Tuning a minibinder against a CHAD domain protein

How can a small, highly charged protein fit a surface where oily and charged groups lie side by side? Covering nonpolar side chains is favorable, but taking water away from a charge is costly unless a partner replaces it. The target here, a CHAD domain-containing protein from Chromatiales, poses this problem across a mostly helical site. All the structures and binding effects below are computed, and however plausible they seem, none has been measured.

Target sequence: MEPLTSSTLESLFNHGSRWLANLRRAKSARKRESVKALRQVILAARETAVYIRKLNDSDERDHDIERHLSLLWTEPGFCLEDLELKKLAKRCQIKGKHWADPGHYERSNIWQGKCWWN

Starting minibinder, 76 residues: MSKKSKEKLTRKEIIKQIFFRKQMIRILKLIIQYLEEIIELEDDKKERKKAKKELKDKKKELKIRKKDLKDIKKKL

The binder's first helix lays nonpolar side chains along the target helix running from Leu38 to Asn56. From its second helix, Glu47 and Glu54 pair with target Arg39 and Arg46. Each step makes one or more replacements in the parent sequence, meaning the best design so far, and is judged against it.

The first step, F20D, replaces binder Phe20, which rests against target Ile52 and Asn56. The variant comes out far behind in the prediction, with no reliable placement on the target. Aspartate probably both removes nonpolar contact and brings a charge up against Ile52.

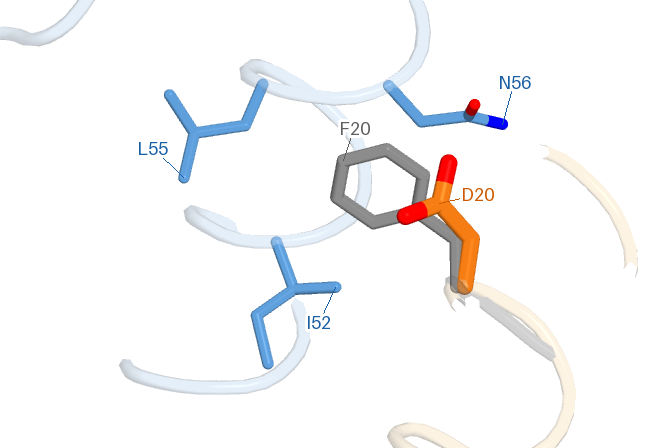
F20D laid onto the parent's pose, with the old side chain gray, the new one orange, and target Ile52, Leu55 and Asn56 blue. Each close-up shows one of several predicted models, with close polar atoms joined by dashes; the text goes by what most predictions agree on, which may be fewer bonds.

Next come I31L, L35V and E47D together. Binder Ile31 touches target Ile42 and Ala45, Leu35 touches Ile42, and Glu47 pairs with Arg39. The prediction puts this combination far behind. The binder sits differently, with Leu31 on target Leu12, Gly16 and Leu38, Val35 on Trp19, and Asp47 paired with Arg24. Each replacement conserves chemistry, which suggests that shape and reach matter, though none can be blamed alone.

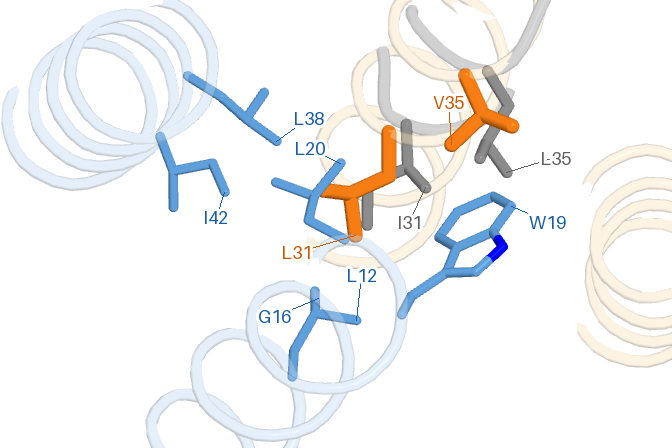
I31L and L35V, with the parent laid onto the new pose, near target Leu12, Gly16, Trp19, Leu38 and Ile42.

K50E reverses a charge on the binder's second helix, where Lys50 has no lasting contact with the target. It comes out ahead in the prediction and enters the parent sequence. Glu50 has no steady partner either, so the contacts do not explain the gain.

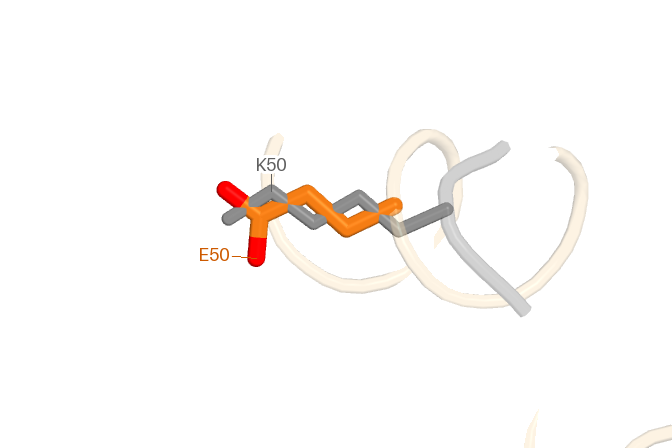
K50E, with no target residue near enough to draw.

F19Y adds a hydroxyl to binder Phe19, which in this parent lies on the target loop from Ile110 to Gly113. In the prediction, it falls behind. The binder shifts, Tyr19 meets target Gly113 and Cys115, and binder Lys16 and Leu30 lose target Asn56 and Trp73, respectively. The cost may lie in that shift more than in tyrosine itself.

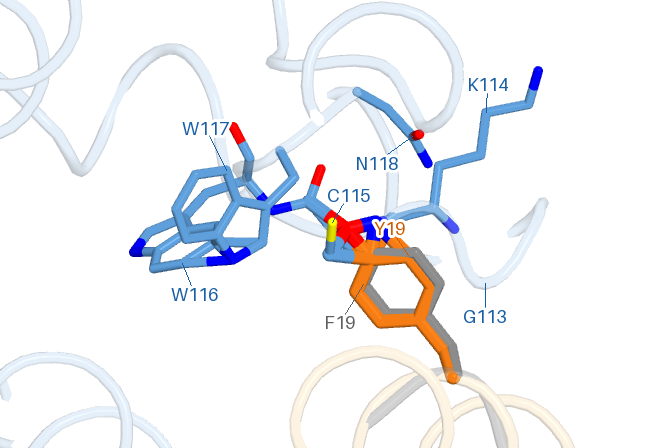
F19Y, with the parent laid onto the new pose, beside target Gly113 through Asn118.

F19K exchanges the same loop-facing ring for a flexible, charged chain. The result is about level with the parent sequence, which stays. Lys19 finds no steady partner, suggesting that the ring's loop contacts are dispensable.

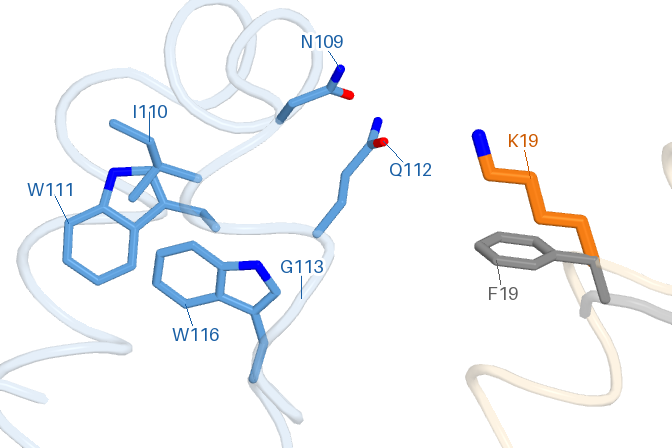
F19K beside target Asn109 through Gly113 and Trp116.

Another step combines K16V, I31L and Y34E. Binder Lys16 pairs with target Asp59, hydrogen-bonds to the Asn56 backbone and touches Trp111. Ile31 sits on target Ile42 and Ala45, and Tyr34 on Leu38, Val41, Ile42 and Leu88. This design lands far behind in the prediction, without a dependable binding pose. A glutamate among those nonpolar residues is a plausible cause, but the other replacements may contribute.

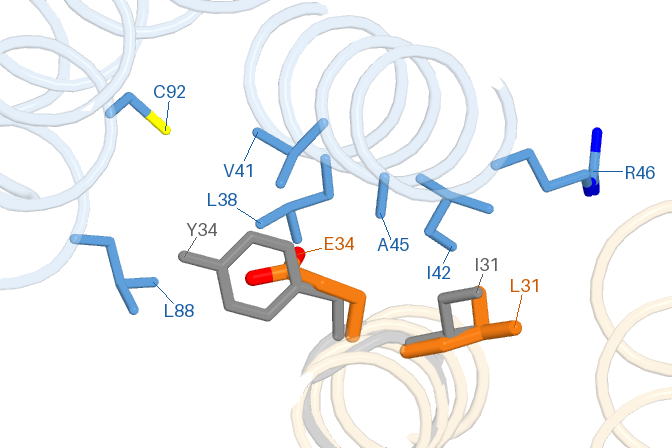
Y34E and I31L laid onto the parent's pose, near target Leu38, Val41, Ile42, Ala45 and Leu88.

F20L puts a smaller nonpolar group in place of binder Phe20, whose ring covers target Ile52, Arg53 and Asn56. It comes out far behind in the prediction. Leu20 keeps Ile52 and Asn56 and reaches Trp111, but leaves Arg53, while binder Lys16 and Gln17 lose their hydrogen bonds to Asn56. Being hydrophobic seems insufficient here, and the ring's broad face may matter.

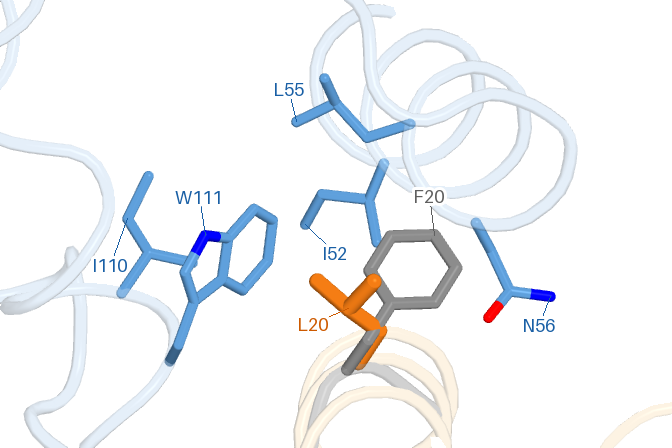
F20L, with the parent laid onto the new pose, near target Ile52, Asn56 and Trp111.

With Q23R, the binder gives up a glutamine that hydrogen-bonds to target Trp117. The prediction scarcely separates variant and parent, so Gln23 stays. Arg23 and its neighbor Met24 both settle against target Ile52, perhaps offsetting the lost bond.

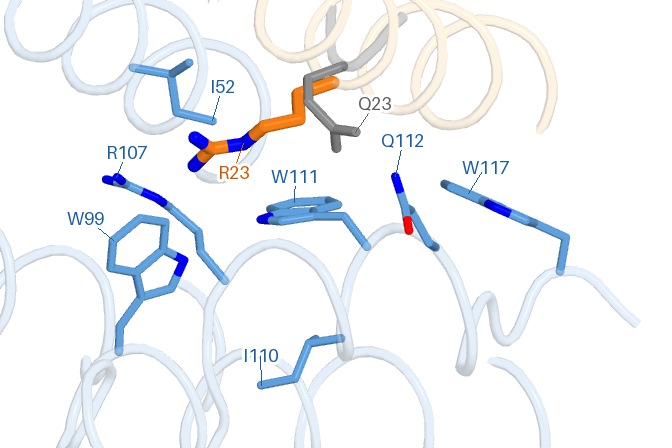
Q23R among target residues including Ile52, Trp111 and Trp117.

I27H alters the middle of the binder's first helix, where Ile27 nestles against target Ala45, Thr48, Ala49 and Trp117. Histidine leaves the design far behind in the prediction. It keeps Ala45 and Thr48 and gains Trp73, but loses Ala49 and Trp117. A flat, polar ring probably suits this largely nonpolar patch less well than a branched hydrocarbon.

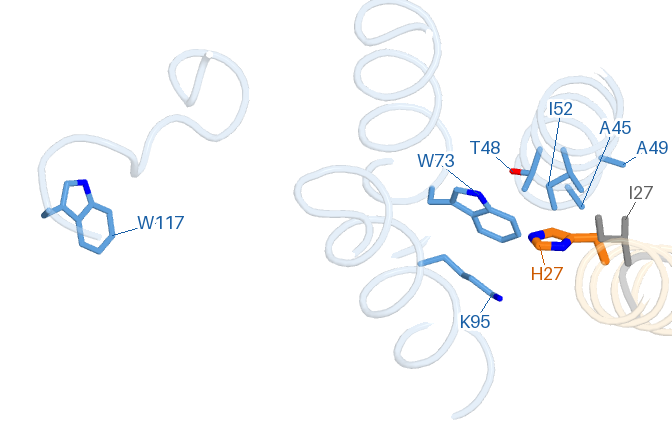
I27H with target Ala45, Thr48, Ala49, Trp73 and Trp117.

F20L returns alongside Y34L and E54F. In the parent, Phe20 covers target Ile52, Arg53 and Asn56, Tyr34 lies among Leu38, Val41, Ile42 and Leu88, and Glu54 pairs with Arg46. Together they come out behind in the prediction. Leu20 misses Arg53, Leu34 misses Leu38, and Phe54 offers nothing steady in place of the salt bridge. Any of these losses could matter, and the contacts do not explain why F20L alone fares worse.

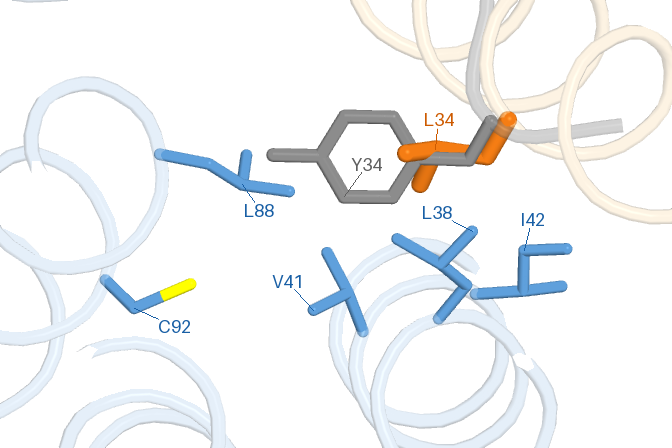
Y34L with target Leu38, Val41, Ile42, Leu88 and Cys92.

The next step joins F19Y, R26D and E40D. Binder Phe19 lies on the target loop around Trp111, Arg26 only grazes Gly113 and Trp117, and Glu40 has no steady partner. The prediction places this variant ahead, and all three replacements are carried forward. Tyr19 brushes target Glu106, Asp26 touches Trp117, and Asp40 stays free. Binder Gln33 gains a hydrogen bond to target Arg91, and Tyr34 one to the Leu88 backbone. Since F19Y alone fell behind, the benefit probably depends on one or both of its companions.

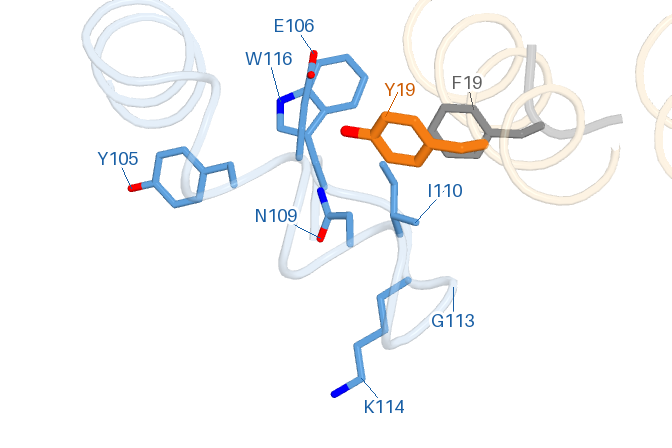
F19Y near target Tyr105, Glu106, Ile110, Gly113 and Trp116.

Q23V, M24V and D26F follow. Binder Gln23 touches target Ile52 and Trp116, Met24 touches Ala49 and Ile52, and Asp26 touches Trp117. The design trails far behind in the prediction and cannot be placed with confidence. Valine is short and a relatively poor helix former, so both reach and helix stability may suffer, although the phenylalanine could share the blame.

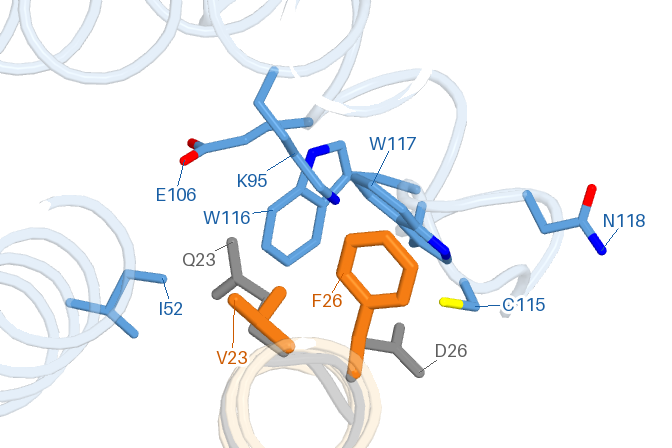
D26F and Q23V laid onto the parent's pose, near target Ile52, Lys95, Trp116 and Trp117.

F20L is now tried alone in the newer parent sequence, where Phe20 still covers target Ile52, Arg53 and Asn56. It comes out behind in the prediction. Leu20 touches Ile52, Leu55 and Asn56, again without Arg53. New contacts elsewhere, including binder Met24 on Arg53, may soften the loss this time.

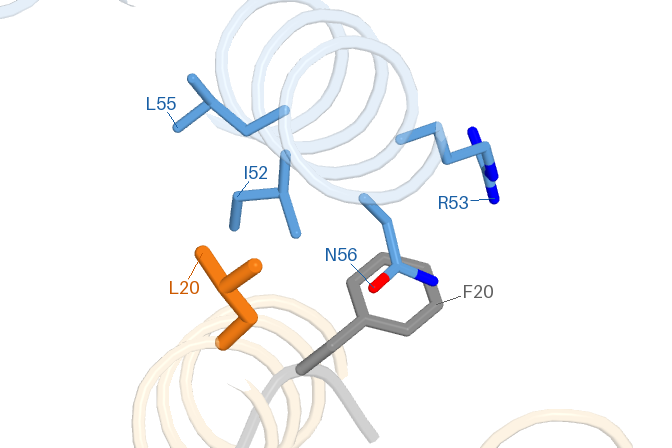
F20L with target Ile52, Arg53, Leu55 and Asn56.

F20R swaps that same ring over target Ile52 for a long, positive side chain. In the prediction it ends up far behind. Arg20 forms salt bridges with target Asp59 and Glu106 and hydrogen-bonds to the Leu55 backbone, but the binder shifts, and its Gln17 and Tyr34 lose their hydrogen bonds. Attractive new pairings apparently do not repay the loss of the ring and the original seating.

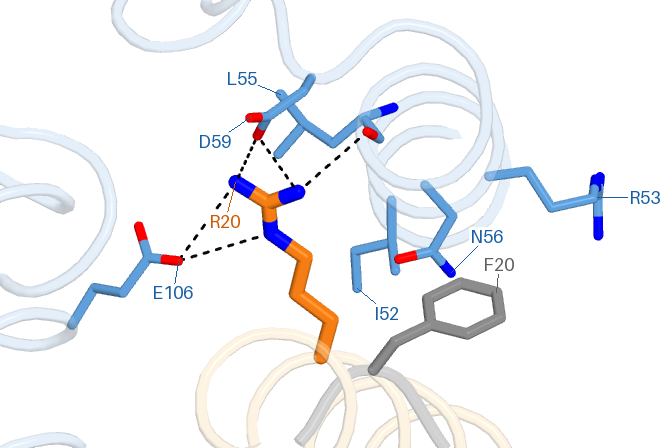
F20R with target Ile52, Leu55, Asp59 and Glu106.

L30D brings a charge to binder position 30, where leucine leans on target Trp73 and Trp117. The variant runs about even in the prediction, and Leu30 is retained. Asp30 pairs with target Lys95, which may compensate for losing the tryptophan contacts and binder Tyr34's hydrogen bond.

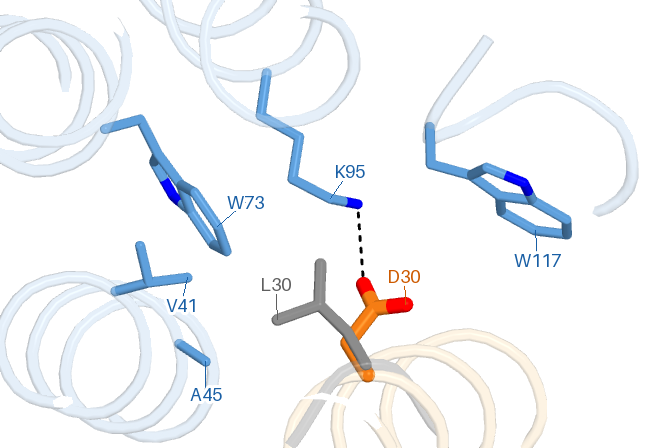
L30D near target Trp73, Lys95 and Trp117.

D26W places a large aromatic group where binder Asp26 touches target Trp117. This replacement comes out behind in the prediction, even though Trp26 spreads over target Lys95, Trp116 and Trp117. A small acid may suit the neighborhood of Lys95 better than added bulk does.

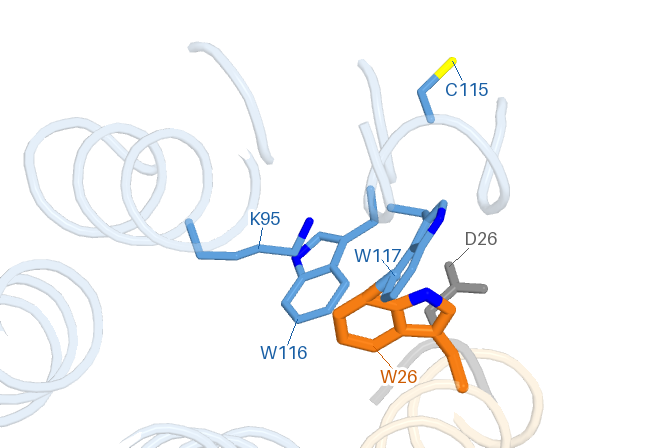
D26W with target Lys95, Cys115, Trp116 and Trp117.

I31F enlarges binder Ile31, which in this parent rests on target Ala45. The prediction leaves it far behind. Phe31 meets target Leu12, His15, Gly16 and Ile42 in a shifted pose, while binder Phe20 loses Asn56 and Tyr34 loses Val41 and its hydrogen bond. The ring is probably too large for the space over Ala45.

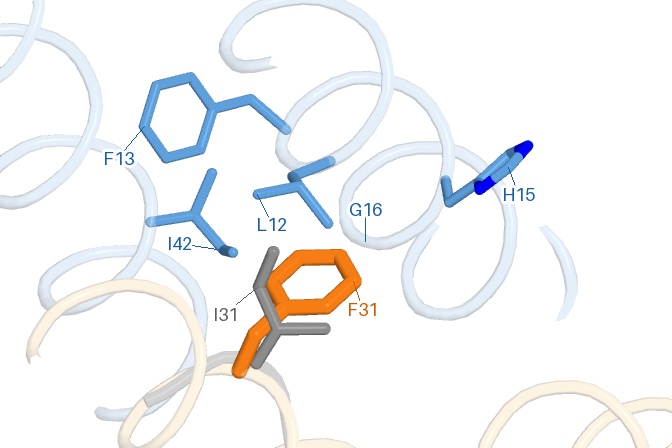
I31F, with the parent laid onto the new pose, near target Leu12, His15, Gly16 and Ile42.

Q33L replaces binder Gln33, which hydrogen-bonds to target Arg91, with a nonpolar residue of similar size. It comes out ahead in the prediction and is kept. Leu33 lies against target Leu88 and Arg91, binder Leu30 gains Arg91 and Lys95, and Ile31 regains Ile42. Arginine and lysine have hydrocarbon stems, and covering these along with Leu88 may be worth more than a hydrogen bond for which water competes.

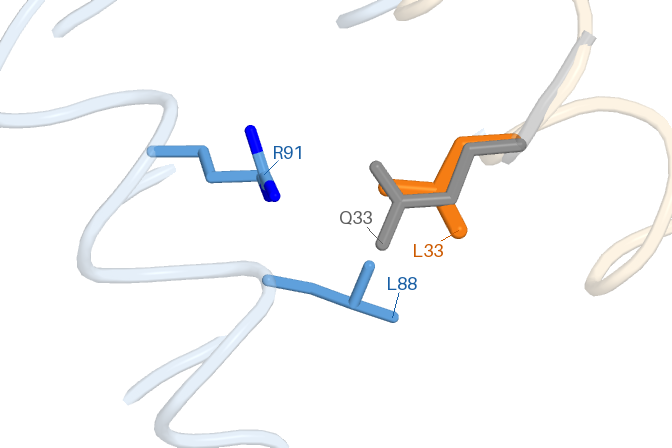
Q33L with target Leu88 and Arg91.

The best design carries F19Y, R26D, Q33L, E40D and K50E. It comes out far ahead of the starting design in the prediction, with a confidently modelled interface.

Final sequence: MSKKSKEKLTRKEIIKQIYFRKQMIDILKLIILYLEEIIDLEDDKKERKEAKKELKDKKKELKIRKKDLKDIKKKL

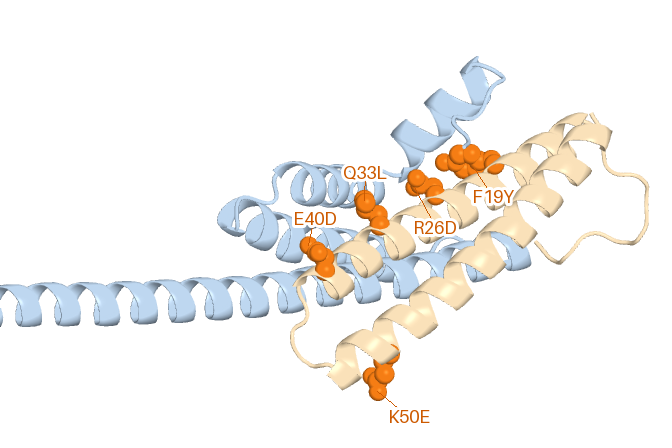
The final complex, with the target pale blue, the binder pale orange and the side chains that differ from the start as orange spheres.

The predictions favor a binder helix with a closely fitted nonpolar face. They prefer Phe20 over target Ile52, Arg53 and Asn56, with leucine, aspartate and arginine all falling behind. They also favor Ile27 over target Ala45 and Ala49, and Ile31 over Ile42 and Ala45. Binder Tyr34 spans target Leu38 and Leu88 and appears worth keeping, though it was only replaced alongside other residues.

Around this core, the predictions favor Leu33 against target Leu88 and Arg91, and Glu50 for reasons the contacts leave open. In the final model, binder Asp26 pairs with target Lys95, Glu42 and Glu47 with Arg39, Asp43 with Lys31, and Glu54 with Arg46, although the worth of each pair is not established. Binder positions 19, 23 and 30 tolerate lysine, arginine and aspartate, respectively. For predicted binding, the things to avoid are a charge or a smaller side chain at binder position 20, a polar ring at 27, and aromatic bulk at 26 or 31, even where these bring new contacts.